The target is S-ribosylhomocysteine lyase from Bifidobacterium longum. The site on it consists of a helix bearing aromatic and charged side chains, the loop leading into that helix, and a nearby tryptophan.

Target sequence: MAEETAEKPVVESFQLDHTKVKAPYVRYIDTETGPHGDVISNYDLRLTQPNKQAIPTGGLHTIEHTIAVLLRERIPGYIDCSPFGCRTGFHLLTWGTHPTEEVAKALKESLEFIAYKATWDDVPATTEKSCGNYRDHSLFTAKEWAKQILEEGISSDPFERKVV

The starting design is a 90-residue minibinder: QEYDFNFSRLDLVEIHDSLYLELLEEVDFDDPDYDKYFNVLNSFESEDILEILDDAGYDPDDSVEEILDKIEDDFDQVLELIQERIKRRQ

Predicted starting complex, target first:
Amino acid sequence: MAEETAEKPVVESFQLDHTKVKAPYVRYIDTETGPHGDVISNYDLRLTQPNKQAIPTGGLHTIEHTIAVLLRERIPGYIDCSPFGCRTGFHLLTWGTHPTEEVAKALKESLEFIAYKATWDDVPATTEKSCGNYRDHSLFTAKEWAKQILEEGISSDPFERKVV
Amino acid sequence: QEYDFNFSRLDLVEIHDSLYLELLEEVDFDDPDYDKYFNVLNSFESEDILEILDDAGYDPDDSVEEILDKIEDDFDQVLELIQERIKRRQ
């Protein structure tokens, strides 16, 4: 066997068999260690079943803005949370490593706020100055998808349902 | 509150999206009232959507697709109901 495949980078998300996961879930992706020894961990916050459902852009955008605050408040070492281009979930980056059960609980609490407590005033950065596409927001969609995700249950494992 | 519509959560998302899209076609990007429409739609709950459908006289036995077609075909009536909600919030 030739070793030519060793020249191509391996993208972790391309290694996941999306047909075998059961969303919603939190999945630990990997850890990276920086030049000074700090550890960064990457998580897959999967909200909808891959290839089955995707959150409309306005709802996903509103969730993104809202969880940017809510998860930062709940996860020690929060760095950033960015949506997948396929609109089925988010990457979460943190300093250090956290059990997926704890990340799933933080996500659950954040979605509970969105579903049952958030008002339009609670969504940060919704103006032309503060947002790159400020008209692409839907709190209604964000709330209804949050309720749907909570009803289905957020698993701490991508393959076996361990709902938190 | 009682409405005879039997739409799922995600059906209501489609209807709300339709209201938003039709509103964008009726209200210019530069309209000084654009943000008022945007803000009121972002304050909607399920009951607000159902109330609009009921006030507009839509048939609760229609499918989501039939409701979406009716909203597109006769948006002027729905627009008036949205404008009334803007006035209530001011």

All structures and outcomes here are computed: a structure prediction model's rating of the interface settles each comparison, with no assay involved.

At the start, the binder's first helix lies against target F140, T141, E144, W145, K147, Q148 and E151. Its second helix meets target W120 and the loop around R135 and H137, and its third helix places I49 against target F140. Each variant is made from the current lead, the best design up to that point, and compared with it.

Y34F is predicted to stabilize the complex and becomes the current lead. This residue, in the binder's second helix, rests against target R135 as either tyrosine or phenylalanine. The mutation removes only the hydroxyl, which suggests that the ring is enough for this contact. The unchanged contacts do not explain the gain.

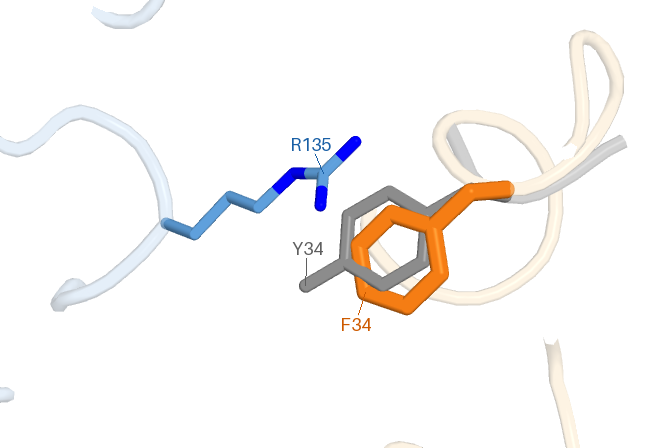
Y34F beside target R135, with the old side chain in gray, the new one in orange and the target's residues in blue. Here and below, any dashes link polar atoms that lie close in one sampled model; the text goes by what most predictions agree on, which may be fewer bonds.

F29E+N39D underperforms in silico and is dropped. In a binder loop, F29 lies against target R135 and hydrogen bonds to it through the backbone, whereas E29 hardly reaches it. In the second helix, D39 keeps the hydrogen bond to target W120 but loses the packing that asparagine provides. Binder F38 also leaves target W120 and H137. Lost packing is a plausible cause, though neither mutation can be singled out.

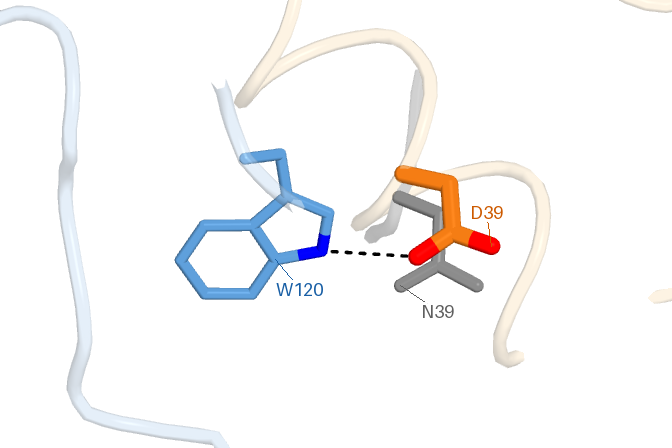
N39D next to target W120.

With V13A, the design is less likely to bind, by the model, so valine stays. Alanine at this first-helix position still touches target F140, T141 and E144. Binder L10 gains contact with target Q148, and binder S46 with F140, but the salt bridge from binder R9 to target E144 disappears. The cost may therefore be indirect, arising at a neighboring residue.

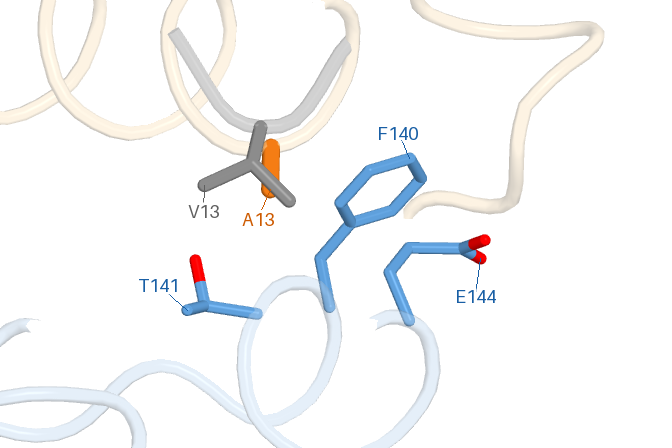
V13A among target F140, T141 and E144.

H16Y leaves the prediction about the same and is not kept. Either ring rests on target F140 from the binder's first helix. Binder F29 loses its backbone hydrogen bond to target R135, and binder F38 its contact with H137, with no clear net effect.

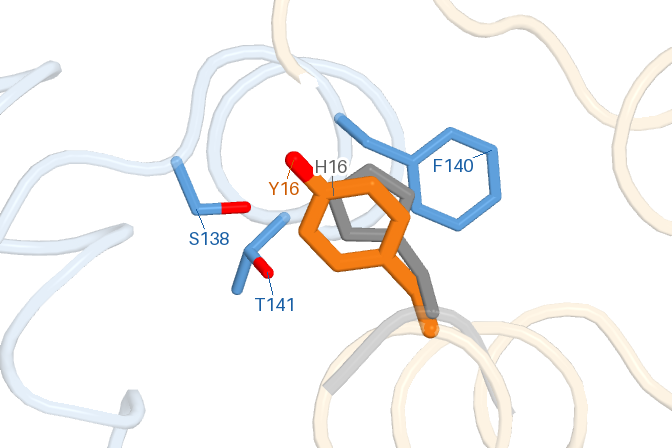
H16Y with target S138, F140 and T141.

S46T slightly outperforms the current lead in silico and is carried forward. Threonine adds a methyl group in the binder's third helix, but like serine it only grazes target F140 and E144. The contacts give no reason for the small gain.

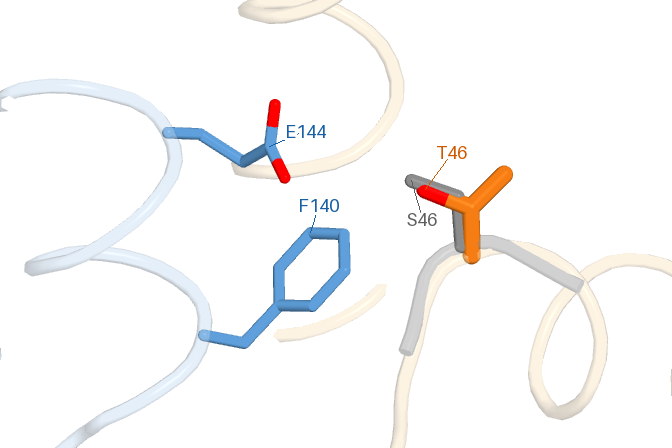
S46T near target F140 and E144.

R9N+V13Q is predicted to destabilize the complex severely and is rejected. In the current lead, R9 reaches from the first helix to form salt bridges with target E144 and E151, hydrogen bond to Q148 and lie along K147. Asparagine is shorter and uncharged, while glutamine puts a longer, polar group where V13 meets target F140, T141 and E144. The model cannot place this variant reliably, so its new contacts are unknown.

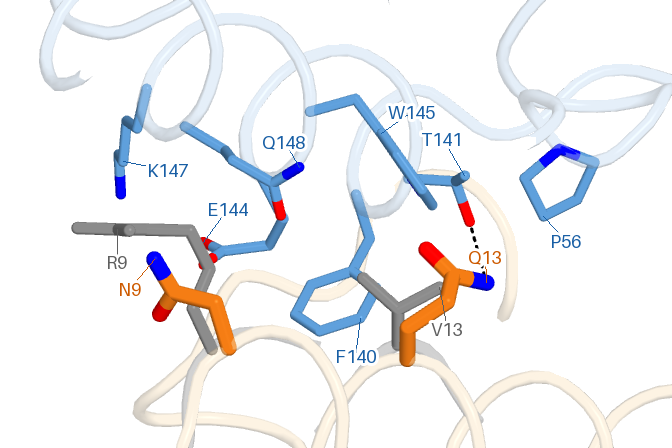
R9N+V13Q with target residues including F140, T141, E144 and Q148.

V13A, now on the lead carrying T46, underperforms in silico again and is set aside. Alanine keeps the same target neighbors as valine, and once more binder R9 loses its salt bridge to target E144. Binder D35, which in this lead hydrogen bonds to target Y134 and lies against it, also lets go. New contacts from binder Y20 to target R135 and from binder F34 to Y134 apparently do not compensate.

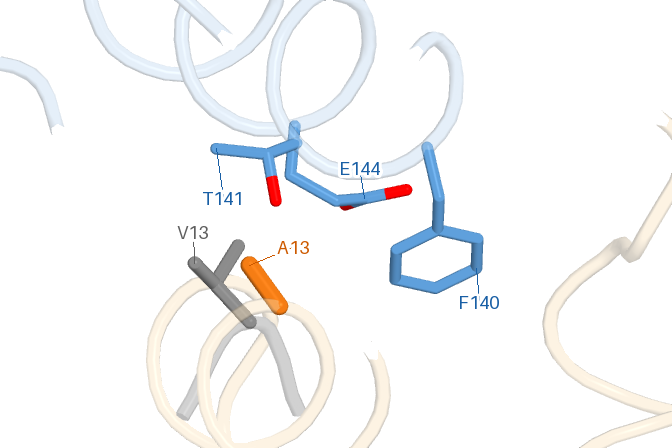
V13A facing target F140, T141 and E144.

The model rates F38I as less likely to bind, and phenylalanine is retained. From the second helix, F38 lies against target W120, R135 and H137, while isoleucine only brushes W120 and R135. Binder D35 also loses a salt bridge to R135, although binder Y20 gains contact with H137. A broad, flat ring probably spans this patch better than a shorter, branched side chain.

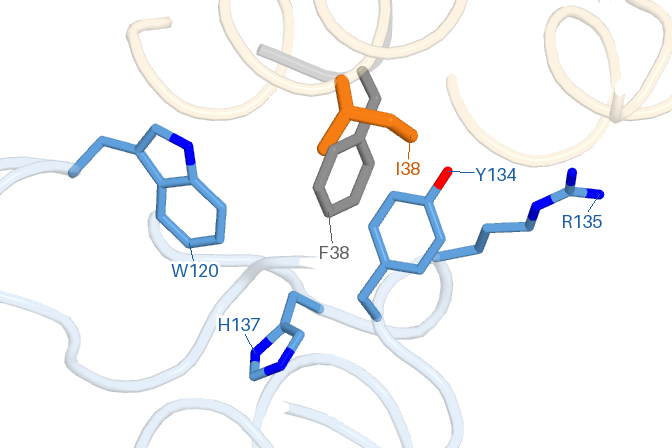
F38I amid target W120, Y134, R135 and H137.

H16T+F34E is predicted to destabilize the complex, leaving the current lead in place. Binder T16 still touches target F140, but E34 has no lasting contact where phenylalanine lay against target R135. Binder V13 also loses F140. The two mutations are not separated here, but as with F29E, a glutamate placed near R135 fails to form the salt bridge that its charge might suggest.

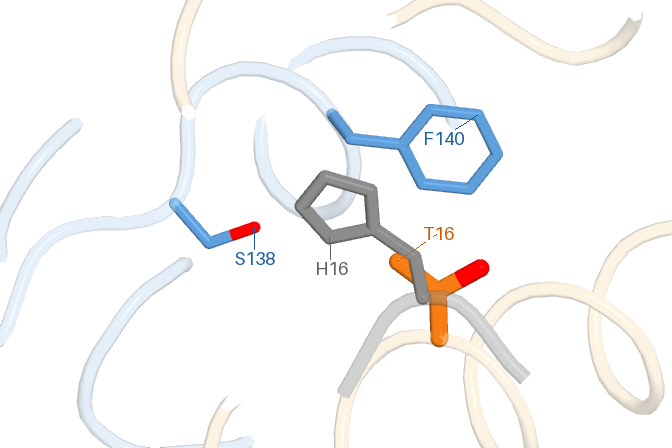
H16T beside target S138 and F140.

R9Q underperforms by a wide margin in silico and is discarded. Glutamine still lies against target E144, but the salt bridges to E144 and E151 are gone, as are the contacts with K147 and Q148. Binder D35 also loses its hold on target Y134 and R135. This single mutation shows that position 9 matters to the prediction, plausibly because arginine's reach and positive charge suit the two glutamates.

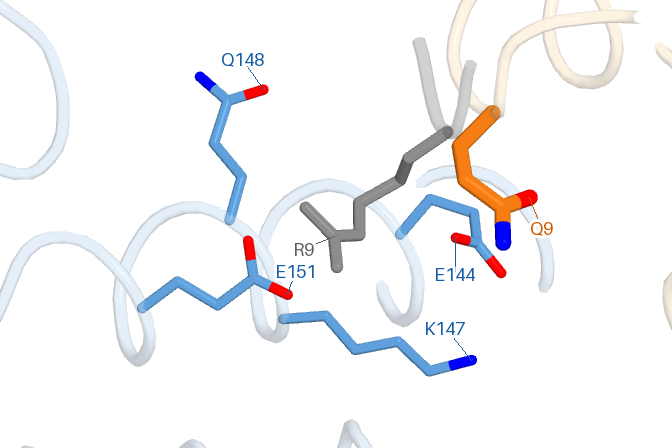
R9Q opposite target E144, K147, Q148 and E151.

R9N+H16Y is slightly less likely to bind, by the model, and is not adopted. Binder N9 touches target E144 and hydrogen bonds to it, while Y16 stays on F140. Arginine's salt bridges and the binder's D35 contacts are lost just as with R9Q, yet the penalty is much smaller, so losing the charge is not always severe. The new hydrogen bond or the tyrosine may soften the loss; this pair cannot distinguish them.

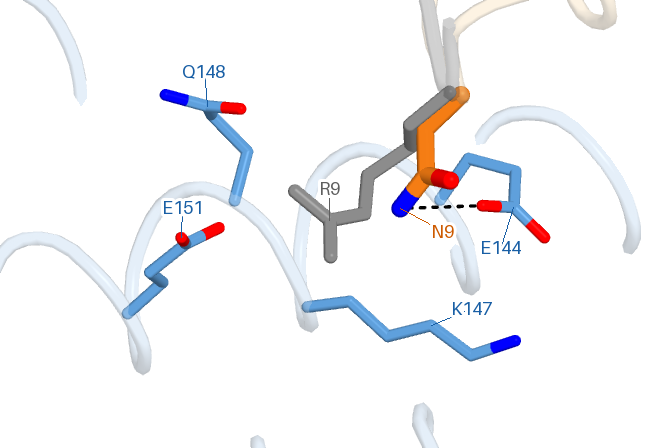
R9N with target E144, K147, Q148 and E151.

For R9N's neighbor in the series, R9H+N42W, the prediction is a strongly destabilized complex, and the variant is dropped. Binder H9 keeps arginine's target neighbors but offers hydrogen bonds to E144 and E151 in place of salt bridges. In the second helix, N42 touches target W120 and hydrogen bonds to the L139 backbone; the much larger tryptophan engages H137, S138 and the F140 backbone instead. Binder V13 and F29 lose their packing on target F140 and R135, respectively. Lost charge, added bulk or both could be responsible.

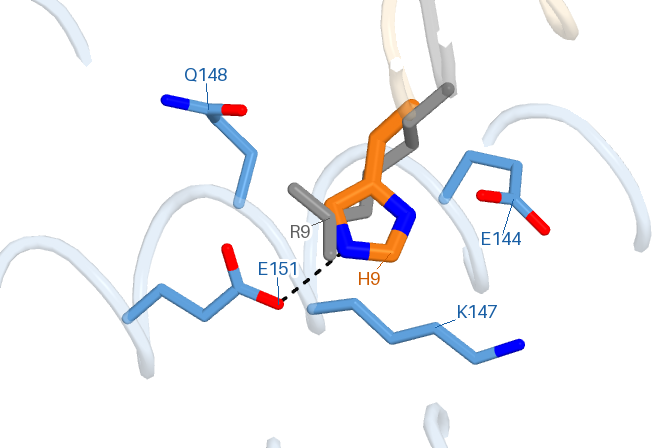
R9H against target E144, K147, Q148 and E151.

Y20Q makes the design more likely to bind, by the model, and gives a new current lead. Tyrosine at this first-helix position hydrogen bonds to the backbone of target R135, whereas glutamine bonds to the backbone of H137. Binder N42 now bonds to the H137 backbone too, and binder L24 settles against R135, although D35 loses its salt bridge there. A slimmer, flexible amide may let the binder fit this loop more closely.

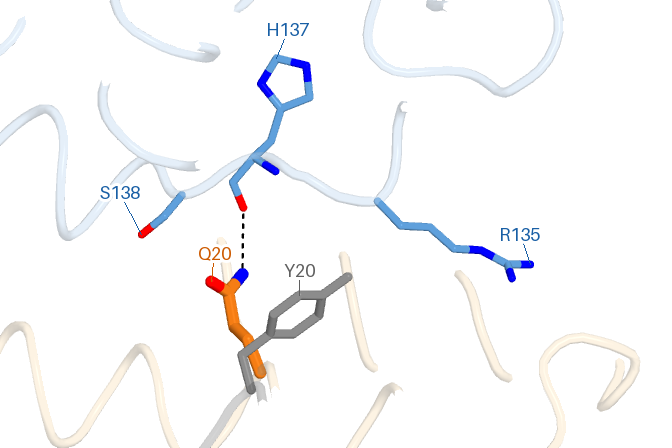
Y20Q alongside target R135, H137 and S138.

D11E+F29L is predicted to stabilize the complex slightly, and both mutations are kept. Binder position 11, in the first helix, has no persistent target contact with either acid. In the loop, L29 preserves both the packing on target R135 and the backbone hydrogen bond to it, so an aromatic ring appears unnecessary here. The contacts do not show which mutation helps.

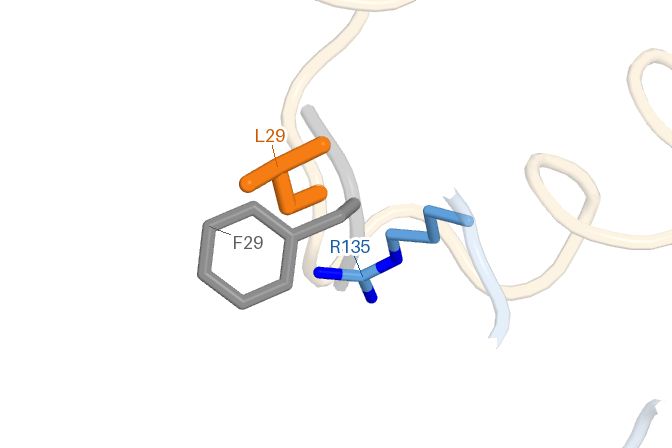
F29L next to target R135.

F7Y+V13A performs about as well as the current lead in silico and is not carried forward. Binder loop position 7 makes no stable contact with the target before or after, and A13 still meets target F140, T141 and E144. This time the salt bridge between binder R9 and target E144 survives, which may be why alanine is tolerated, though Y7 could also contribute.

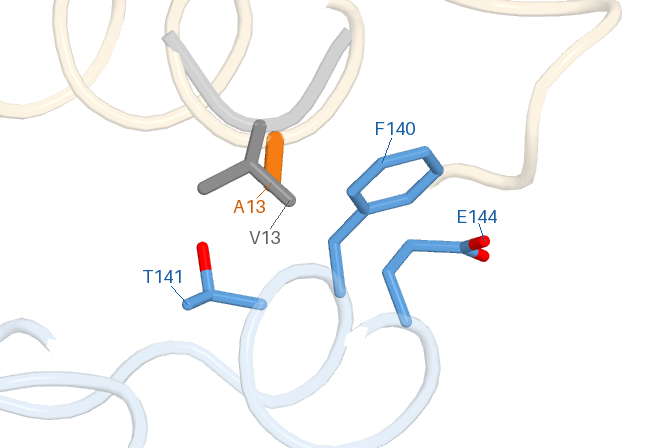
V13A with target F140, T141 and E144.

By the model, V13D+H16Y is far less likely to bind, and it is rejected. Binder D13 hydrogen bonds to target T141 and W145 but no longer lies against F140 or E144, while Y16 remains on F140. Binder R9 loses its salt bridge to E144 and its hydrogen bond to Q148. Since H16Y alone is neutral on an earlier lead, the likelier cause is a negative charge close to target E144, although V13D is not tested alone.

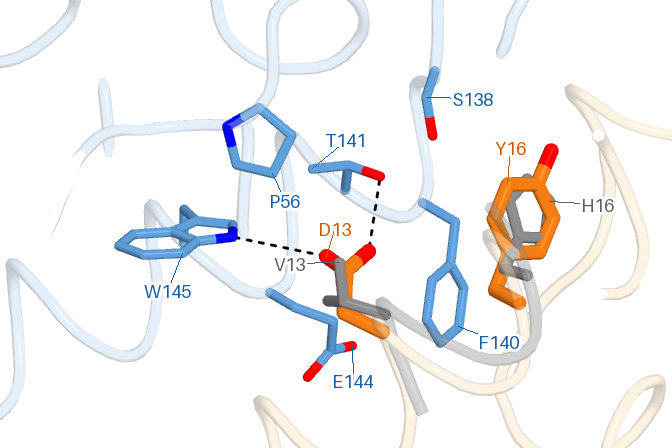
V13D+H16Y among target residues including F140, T141, E144 and W145.

D35F+F44I underperforms heavily in silico, so neither mutation stays. In the second helix, F35 touches target Y134 but cannot make aspartate's hydrogen bond to it. Binder loop position 44 only skims target F140 with either side chain. Farther away, binder R9 loses packing on target K147 and Q148, and binder L29 loses its backbone bond to R135. The missing Y134 bond may matter, but so might an effect of I44 on the binder's own fold.

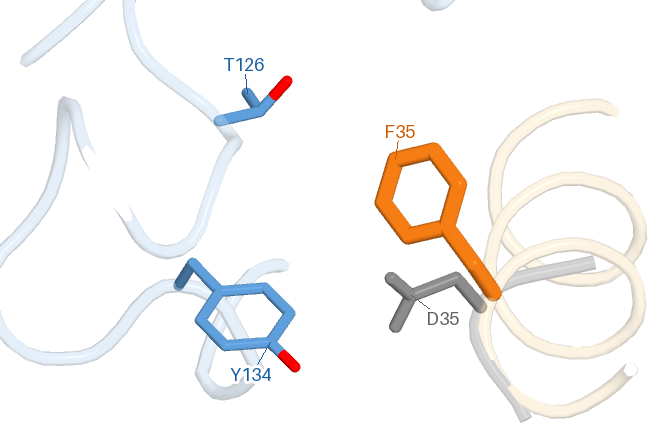
D35F near target T126 and Y134.

V13A alone, on the lead carrying Q20, E11 and L29, leaves predicted binding essentially unchanged, and valine remains. Alanine touches target F140 and T141 but no longer E144. Binder L29 loses its backbone bond to target R135, and packing on target Y134 passes from binder D35 to F38. Binder R9 keeps its salt bridge to E144, which fits the pattern that alanine is costly in the variants where that bridge breaks.

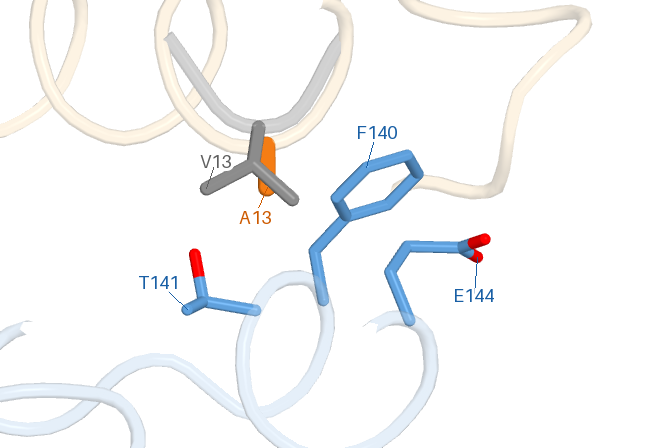
V13A beside target F140, T141 and E144.

The best design overall carries D11E+Y20Q+F29L+Y34F+S46T. It far outperforms the starting design in silico, and its interface is predicted with confidence.

Final sequence: QEYDFNFSRLELVEIHDSLQLELLEEVDLDDPDFDKYFNVLNSFETEDILEILDDAGYDPDDSVEEILDKIEDDFDQVLELIQERIKRRQ

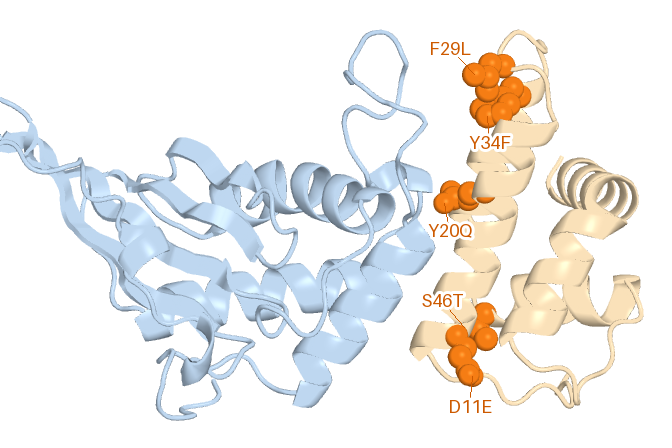
The whole final complex, with the target in pale blue, the binder in pale orange and the side chains that differ from the start as orange spheres.

Along the target helix, the predictions favor arginine at binder position 9, reaching target E144, Q148 and E151. Position 13 suits a small nonpolar side chain, with valine more dependable than alanine. Binder L12, H16 and I49 cover target F140, and binder L10 meets W145. Of these, only position 16 is varied, and tyrosine there does about as well as histidine.

At the target loop, the predictions favor nonpolar packing around R135 from binder L24, L29, F34 and F38, with phenylalanine preferred over tyrosine at 34 and over isoleucine at 38. Polar side chains supply the surrounding hydrogen bonds: binder Q20 and N42 to the target backbone, D35 to target Y134, and N39 to target W120.

The changes to avoid, by the model, are replacing R9, notably with glutamine, and trading the ring at 38 for isoleucine. Paired mutations also argue, less directly, against aspartate or glutamine at 13, glutamate at 29 or 34, tryptophan at 42, and giving up the hydrogen bond at 35.